Edits to a nanobody against an EthD domain-containing protein

The target was an EthD domain-containing protein from Dothideomycetes: MPVIYTVLYPKGSVFDADYYANKHMPMALDLLPESLLGYKVYSFPDDAPFAIQCDTEFVSDEAFAGWKDGEVGKKLLEDLKKFSTEAPVIMRRTQLASST

The starting nanobody, numbered sequentially like the target, was: QVQLQESGGGSVQAGGSLRLSCVASGSISSMFSLDWYRQAPGKQRELVAGITDDGDTTYGDFVKGRFTISRDNAKNTVYLQMDSLKPEDTAVYYCAALYLDESFVIRWYWGHGTQVTVSS

In silico complex, binder last:
């Protein structure tokens, strides 16, 4: 059953939203073809405490855990330096309620 | 927790050289990269050079071969050799450590910074 991990980037001294949306996340999708099913990137007003939210959908919790190992994890961590100077917060999301 | 201690900053005339050192210490389970950033007054912090635990290096475009990063893994120390210094290299230089911990938390620790001043 697919799972959602929400990624929040706090506002820091540098964040390049265009790179994140147009380069970083497409690269992540290409590097994780059997585990990352899709993503949605959201921006916030300038006075918000976060610059970006990305909701990532993975096939499973084990699939999410797998990206940290090996060359994919190294590539994603190295690419982080191109758009941020703040580490993101990553949270596994559990739906508690829905109107639908 | 990672602690970062920078040294080697100072004043030098244009065309001169400086060597920065950063010792990473504390509870280090794995350190993916040790990096140098800089921030000049009124400017955004920018990557100068980075080096991974595998020895892969990255340099900011402005470096143009003038700086060399290296790492002594046994001492968890990263060095930045800065040659052919220019007045525009004047900034506070920060050491940074980036890694992914066992709980999938991305950790990004920063040193206090060391001032580099290049006189014309």
């Amino acid at each position: 059953m697919p799972v959602i991990y929400t990624v929040l980037y706090p506002k820091g001294s540098v964040f390049d939203a265009d790179y994140y949306a147009n380069k970083h996340m497409p690269m992540a999708l290409d590097l994780l073809p059997e585990s990352l099913l899709g993503y949605k990137v959201y921006s916030f007003p300038d006075d918000a405490p976060f610059a970006i939210q990305c909701d990532t959908e993975f096939v499973s919790d084990e699939a999410f855990a797998g990206w940290k190992d090996g060359e994919v994890g190294k590539k994603l961590l190295e690419d982080l330096k191109k758009f941020s100077t703040e580490a993101p917060v990553i949270m596994r999301r559990t739906q508690l309620a829905s109107s639908t | 927790q990672v602690q970062l201690q920078e040294s080697g900053g100072g004043s030098v005339q244009a065309g001169g050289s400086l060597r920065l050192s950063c010792v990473a210490s504390g509870s280090i389970s794995s350190m993916f990269s040790l990096d140098w950033y800089r921030q000049a007054p009124g400017k955004q912090r920018e990557l100068v050079a980075g080096i991974t635990d595998d020895g892969d290096t990255t340099y900011g475009d402005f470096v143009k071969g003038r700086f060399t990063i290296s790492r002594d893994n046994a001492k968890n120390t990263v060095y930045l050799q800065m040659d052919s210094l220019k007045p525009e290299d004047t900034a506070v230089y920060y050491c940074a450590a980036l890694y992914l911990d066992e709980s999938f938390v991305i950790r990004w620790y920063w040193g206090h910074g060391t001032q580099v001043t290049v006189s014309s």

All structures and effects on binding described here were computed, and none was tested by experiment.

The first step, p.Met31Ile + p.Phe104Ile + p.Trp108Lys, had no clear effect on predicted binding. In CDR3, Trp108 had packed against the target's Leu80, Lys81 and Ser84 through Ala87, whereas lysine only hydrogen-bonded to the Thr85 backbone. Ile104 widened its contact from target Lys68 to Phe64, Ala65 and Trp67, perhaps compensating, while CDR1 position 31 made no steady contact. The starting design remained the parent sequence, the best so far and the basis for the next edit.

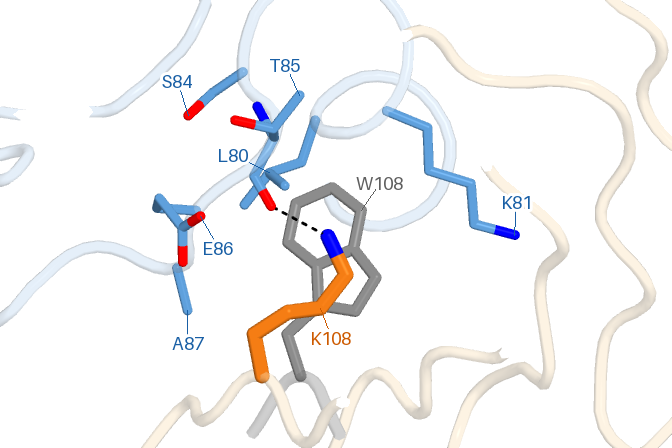
p.Trp108Lys beside target Leu80, Lys81 and Ser84 through Ala87, with the old side chain gray, the new one orange and target residues blue. Dashes in these pictures mark polar contacts in a single prediction; the text follows the consensus of the predictions, so the two can differ.

Given p.Ser103Ala, predicted binding stayed level. Neither residue at this CDR3 position touched the target steadily, so the hydroxyl appeared dispensable. The edit was not kept.

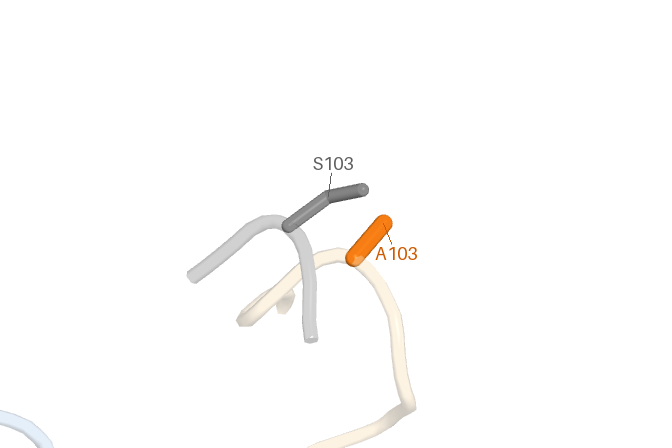
p.Ser103Ala, with no target residue close enough to be drawn.

Computed affinity after p.Phe32Ile + p.Asp54Lys + p.Leu98Met stood below that of the parent sequence. In CDR1, Phe32 had rested on the target's helical Lys74, Leu77 and Glu78, but isoleucine only grazed Leu77. In CDR2, Lys54 replaced a salt bridge to target Lys74 with a like-charge pairing, and CDR3's Met98 kept target Lys81 but lost Leu80. The pose shifted, and no single edit could be blamed.

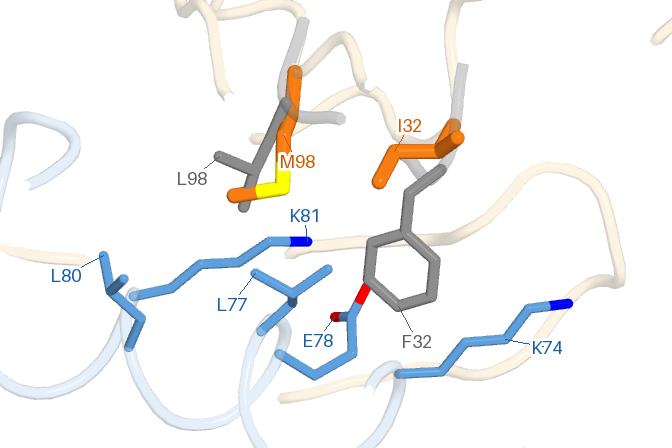
p.Leu98Met and p.Phe32Ile near target Lys74, Leu77, Glu78, Leu80 and Lys81.

The modeled grip of the p.Ser33Arg variant loosened sharply. Ser33 in CDR1 had hydrogen-bonded to target Lys81, and with arginine no reliable binding arrangement emerged. A long, positive side chain was probably hard to accommodate beside that lysine.

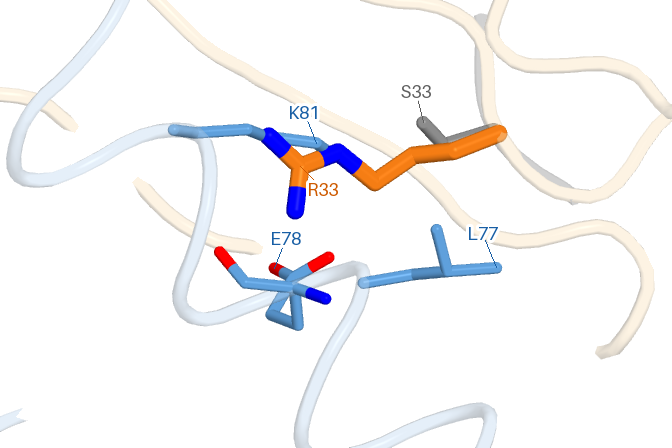
p.Ser33Arg laid onto the earlier pose, near target Leu77, Glu78 and Lys81.

With p.Asp35Tyr, predicted binding went far down. Asp35 in CDR1 had packed against target Lys81 and formed a salt bridge with it. Tyrosine removed the negative charge and added bulk, and the variant could not be placed on the target with confidence.

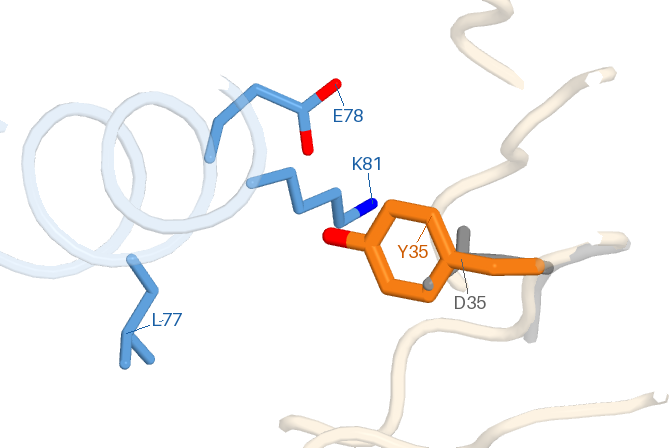
p.Asp35Tyr laid onto the earlier pose, near target Leu77, Glu78 and Lys81.

When introduced together, p.Phe32Trp + p.Asp54Gln + p.Leu100Ala impaired predicted binding. Trp32 kept target Lys74 and Leu77 but lost Glu78, and neutral Gln54 gave up the salt bridge to Lys74. In CDR3, Leu100 had packed against target Lys68 and Leu77, whereas alanine scarcely reached Leu77. Any of these losses could have contributed.

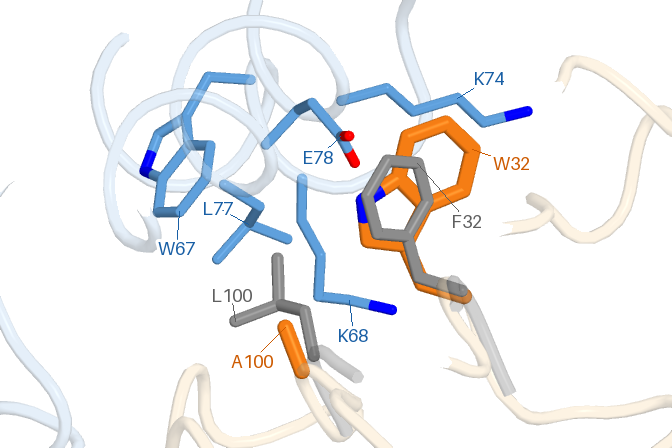
p.Phe32Trp and p.Leu100Ala near target Trp67, Lys68, Lys74, Leu77 and Glu78.

Given p.Asp101Ser + p.Ser103Ala + p.Phe104Ile, all in CDR3, predicted binding rose. Ile104 again spread from target Lys68 to Phe64, Ala65 and Trp67, while the binder's Ile106 traded target Leu77 for Trp67. Ser101 brushed Lys68, where aspartate had made no steady contact, and Ala103 stayed clear. The loop may have fitted better, though the credit could not be divided. This variant became the parent sequence.

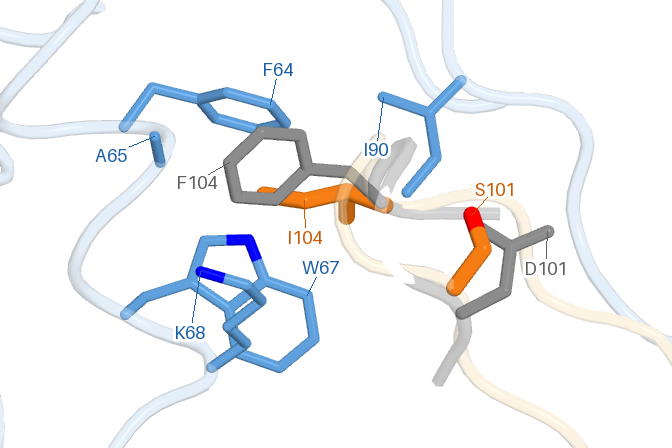
p.Phe104Ile and p.Asp101Ser near target Phe64, Ala65, Trp67 and Lys68.

Expected affinity after p.Phe32Glu fell below that of the parent sequence. Glutamate retained target Leu77 but lost Lys74 and Glu78. A flexible, charged side chain was probably a poor substitute for a flat ring lying against the helix.

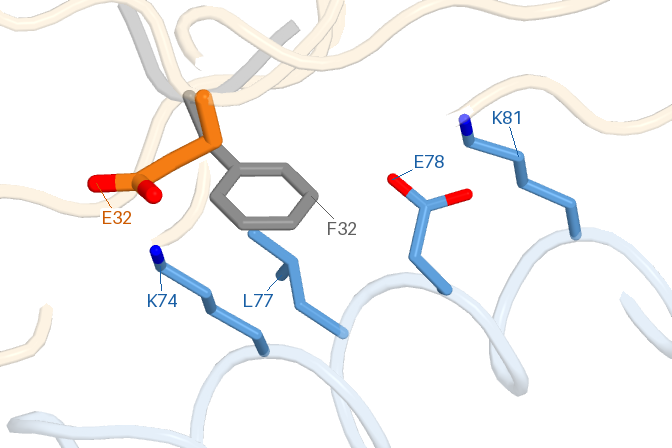
p.Phe32Glu near target Lys74, Leu77, Glu78 and Lys81.

The modeled grip of the p.Thr58Ser + p.Leu100Val + p.Trp108Met variant neither tightened nor loosened appreciably. Ser58 in CDR2 grazed target Glu78 as threonine had, and Val100 still packed against Leu77. Met108 retained only Thr85 and Glu86 from tryptophan's broad patch. The contacts did not explain why this was tolerated, and the edits were not kept.

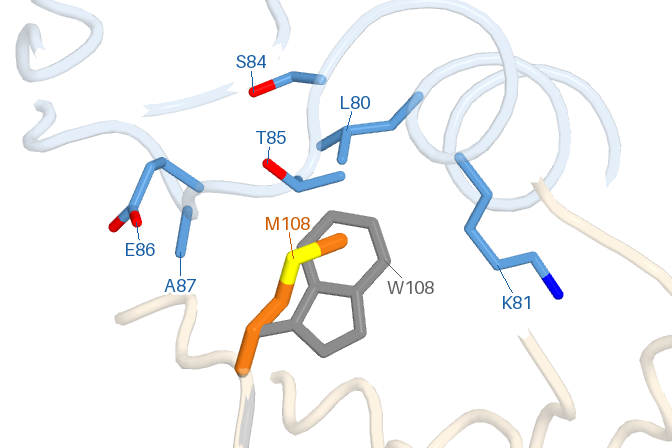
p.Trp108Met beside target Leu80, Lys81 and Ser84 through Ala87.

With p.Asp35Leu, predicted binding went down steeply, and no dependable pose was found. Leucine is close to aspartate in size but cannot form the salt bridge with target Lys81. Together with the tyrosine result, this suggested that charge mattered here.

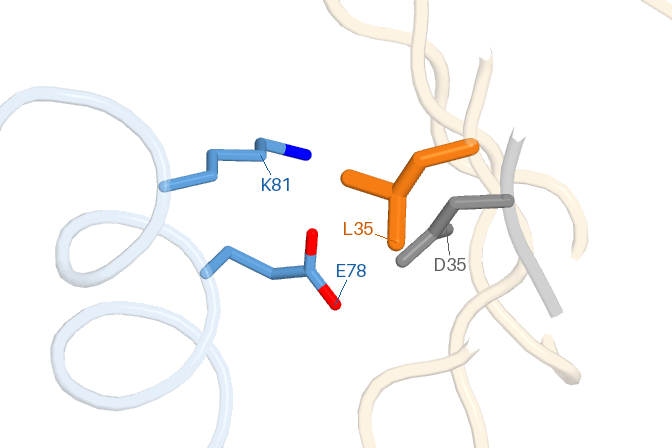
p.Asp35Leu near target Glu78 and Lys81.

Introducing p.Glu102Gln in CDR3 had little effect on predicted binding. A salt bridge with target Lys68 dwindled to a glancing contact, while the binder's Ala103 gained a backbone hydrogen bond to target Trp67. The bridge seemed replaceable, but the parent sequence kept glutamate.

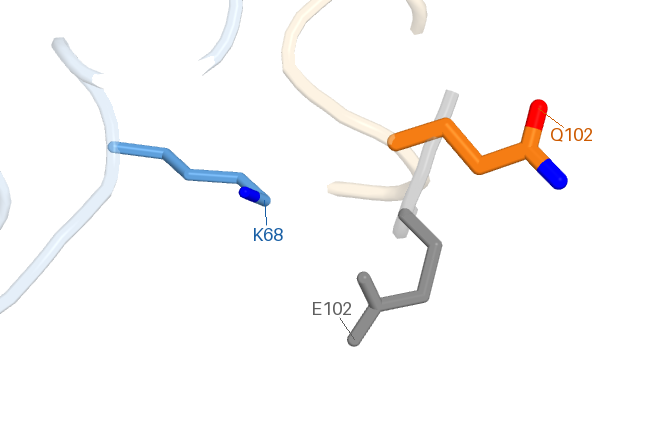
p.Glu102Gln beside target Lys68.

Given p.Ile104Gly, computed binding rose. Isoleucine had packed against target Phe64, Ala65, Trp67 and Lys68, while glycine only skimmed the last two. However, the binder's Leu98, Leu100 and Ile106 gained contact with target Lys81, Trp67 and Leu77, respectively. Removing the side chain may have let the rest of CDR3 settle against the target. The edit joined the parent sequence.

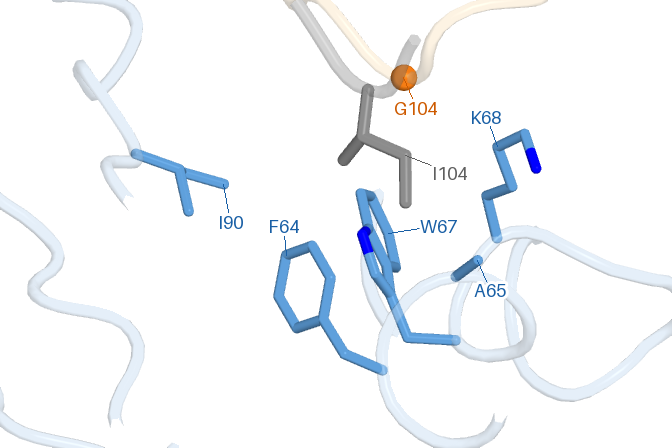
p.Ile104Gly near target Phe64, Ala65, Trp67 and Lys68.

Predicted affinity after p.Thr52Ser stood above that of the parent sequence. Thr52 in CDR2 had only grazed target Glu78, serine made no steady contact, and the binder's Leu98 lost target Lys81. These contacts did not account for the gain. The edit was carried forward.

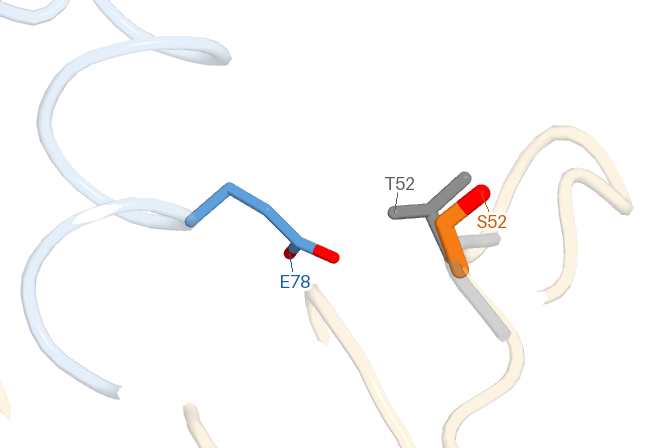
p.Thr52Ser near target Glu78.

The modeled grip of the p.Phe32Tyr variant loosened greatly. Tyrosine adds only a hydroxyl, yet it kept target Lys74 and Leu77 while losing Glu78, and the binder's Leu98 lost target Leu80. Every replacement tried at position 32 lost Glu78, suggesting a close fit for phenylalanine.

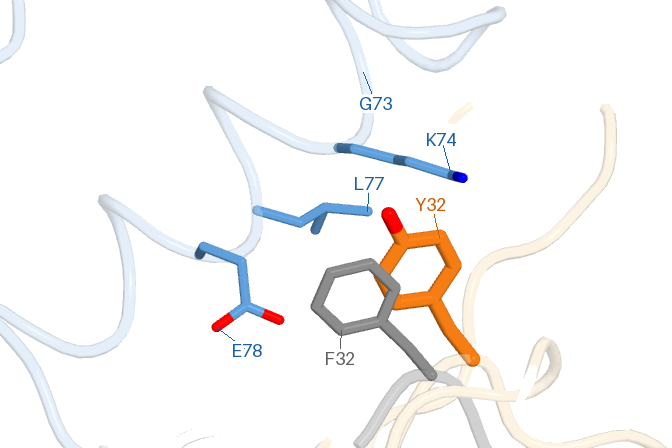
p.Phe32Tyr near target Gly73, Lys74, Leu77 and Glu78.

With p.Trp108Ser, predicted binding went down markedly. Serine exchanged packing across target Leu80, Lys81 and Ser84 through Ala87 for a hydrogen bond to the Ala87 backbone. The binder's framework Trp110 also lost its hydrogen bond to the target's Thr85 backbone. Serine may have been too short, since the longer lysine and methionine had been tolerated, although only alongside other edits.

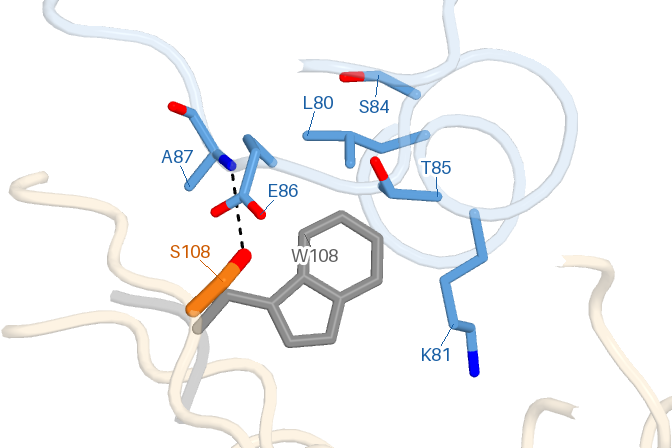
p.Trp108Ser beside target Leu80, Lys81 and Ser84 through Ala87.

When introduced, p.Leu100Tyr impaired predicted binding. Tyrosine kept leucine's contacts with target Trp67 and Leu77 and added Lys68 and Gly73, and the binder's Asp53 gained a salt bridge to target Lys74. But the binder's Leu98 and Ile106 lost target Leu80 and Trp67, respectively, so the ring may have displaced useful packing.

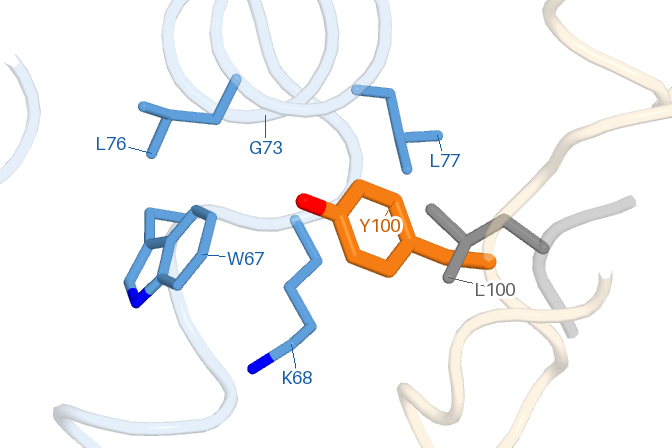
p.Leu100Tyr near target Trp67, Lys68, Gly73 and Leu77.

Given p.Ile106Met in CDR3, computed binding dropped sharply. Isoleucine had spanned target Trp67, Leu77, Ala87 and Pro88, whereas methionine held only Trp67 and Pro88. The binder's Leu98 and Leu100 also lost packing, and Trp110 lost its hydrogen bond. The compact, branched side chain probably helped organize this hydrophobic cluster.

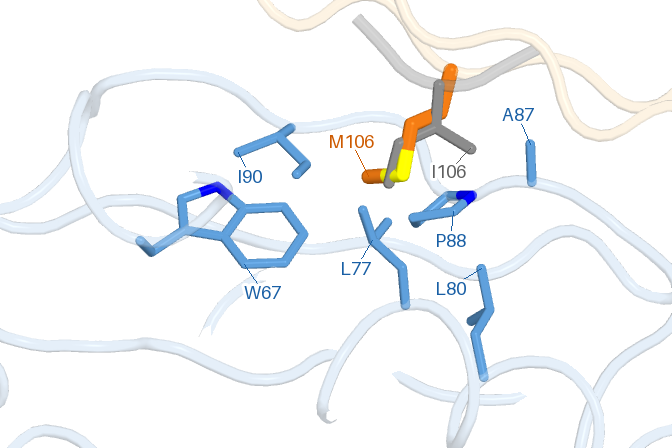
p.Ile106Met near target Trp67, Leu77, Ala87 and Pro88.

Expected affinity after p.Ser33Tyr stood far below that of the parent sequence. Tyrosine packed against target Leu77, Glu78 and Lys81 and hydrogen-bonded to the Lys74 backbone. However, serine's hydrogen bond to Lys81 disappeared, and the binder's Phe32 lost target Glu78. As with arginine, a large residue seemed ill suited here.

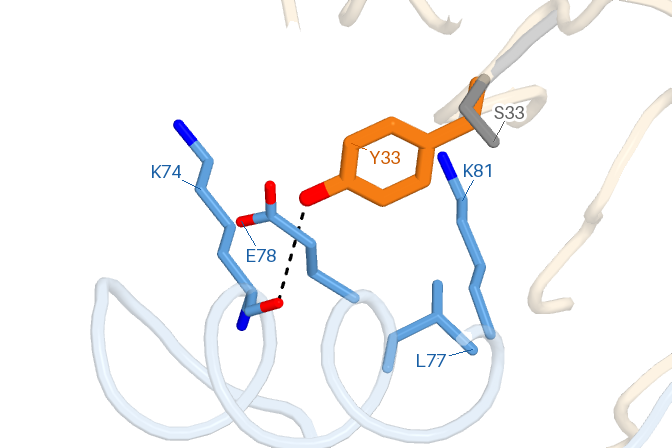
p.Ser33Tyr near target Lys74, Leu77, Glu78 and Lys81.

The modeled grip of the p.Leu100Phe variant loosened greatly. Phenylalanine added target Lys68 to the Trp67 and Leu77 contacts, but the binder's Asp54 lost its salt bridge to target Lys74, and Leu98 again lost target Leu80. Both aromatic rings tried here appeared to gain contacts at other residues' expense.

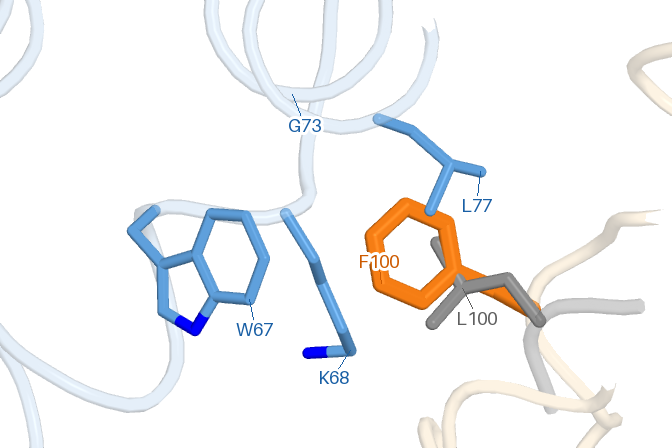
p.Leu100Phe near target Trp67, Lys68, Gly73 and Leu77.

The best design overall carried p.Thr52Ser + p.Asp101Ser + p.Ser103Ala + p.Phe104Gly relative to the start. It was predicted to bind far better, with a confidently modeled interface.

Its sequence was: QVQLQESGGGSVQAGGSLRLSCVASGSISSMFSLDWYRQAPGKQRELVAGISDDGDTTYGDFVKGRFTISRDNAKNTVYLQMDSLKPEDTAVYYCAALYLSEAGVIRWYWGHGTQVTVSS

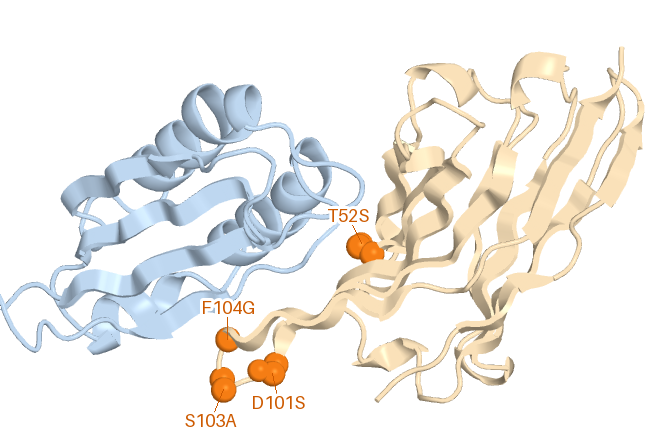
The final complex, with the target pale blue, the binder pale orange and side chains that differ from the start as orange spheres.

The predictions favored meeting the target's Lys81 with an acidic Asp35 and a small, hydrogen-bonding Ser33, and laying Phe32 across target Lys74, Leu77 and Glu78. The binder's Asp54 paired with target Lys74, though it was never edited alone. In CDR3, the aliphatic Leu98, Leu100 and Ile106 together covered target Trp67, Leu77, Leu80, Ala87 and Pro88. The binder's broad Trp108 reached from target Leu80 and Lys81 onto the Ser84 to Ala87 loop, with framework Trp110 beside it on Thr85.

At the binder's periphery, the predictions preferred the small Ser52 and Gly104. They argued against replacing Phe32, bulk at 33, loss of charge at 35, aromatic rings at 100, methionine at 106 and serine at 108. Added contacts were no guarantee of better predicted binding, particularly when they disturbed this central set.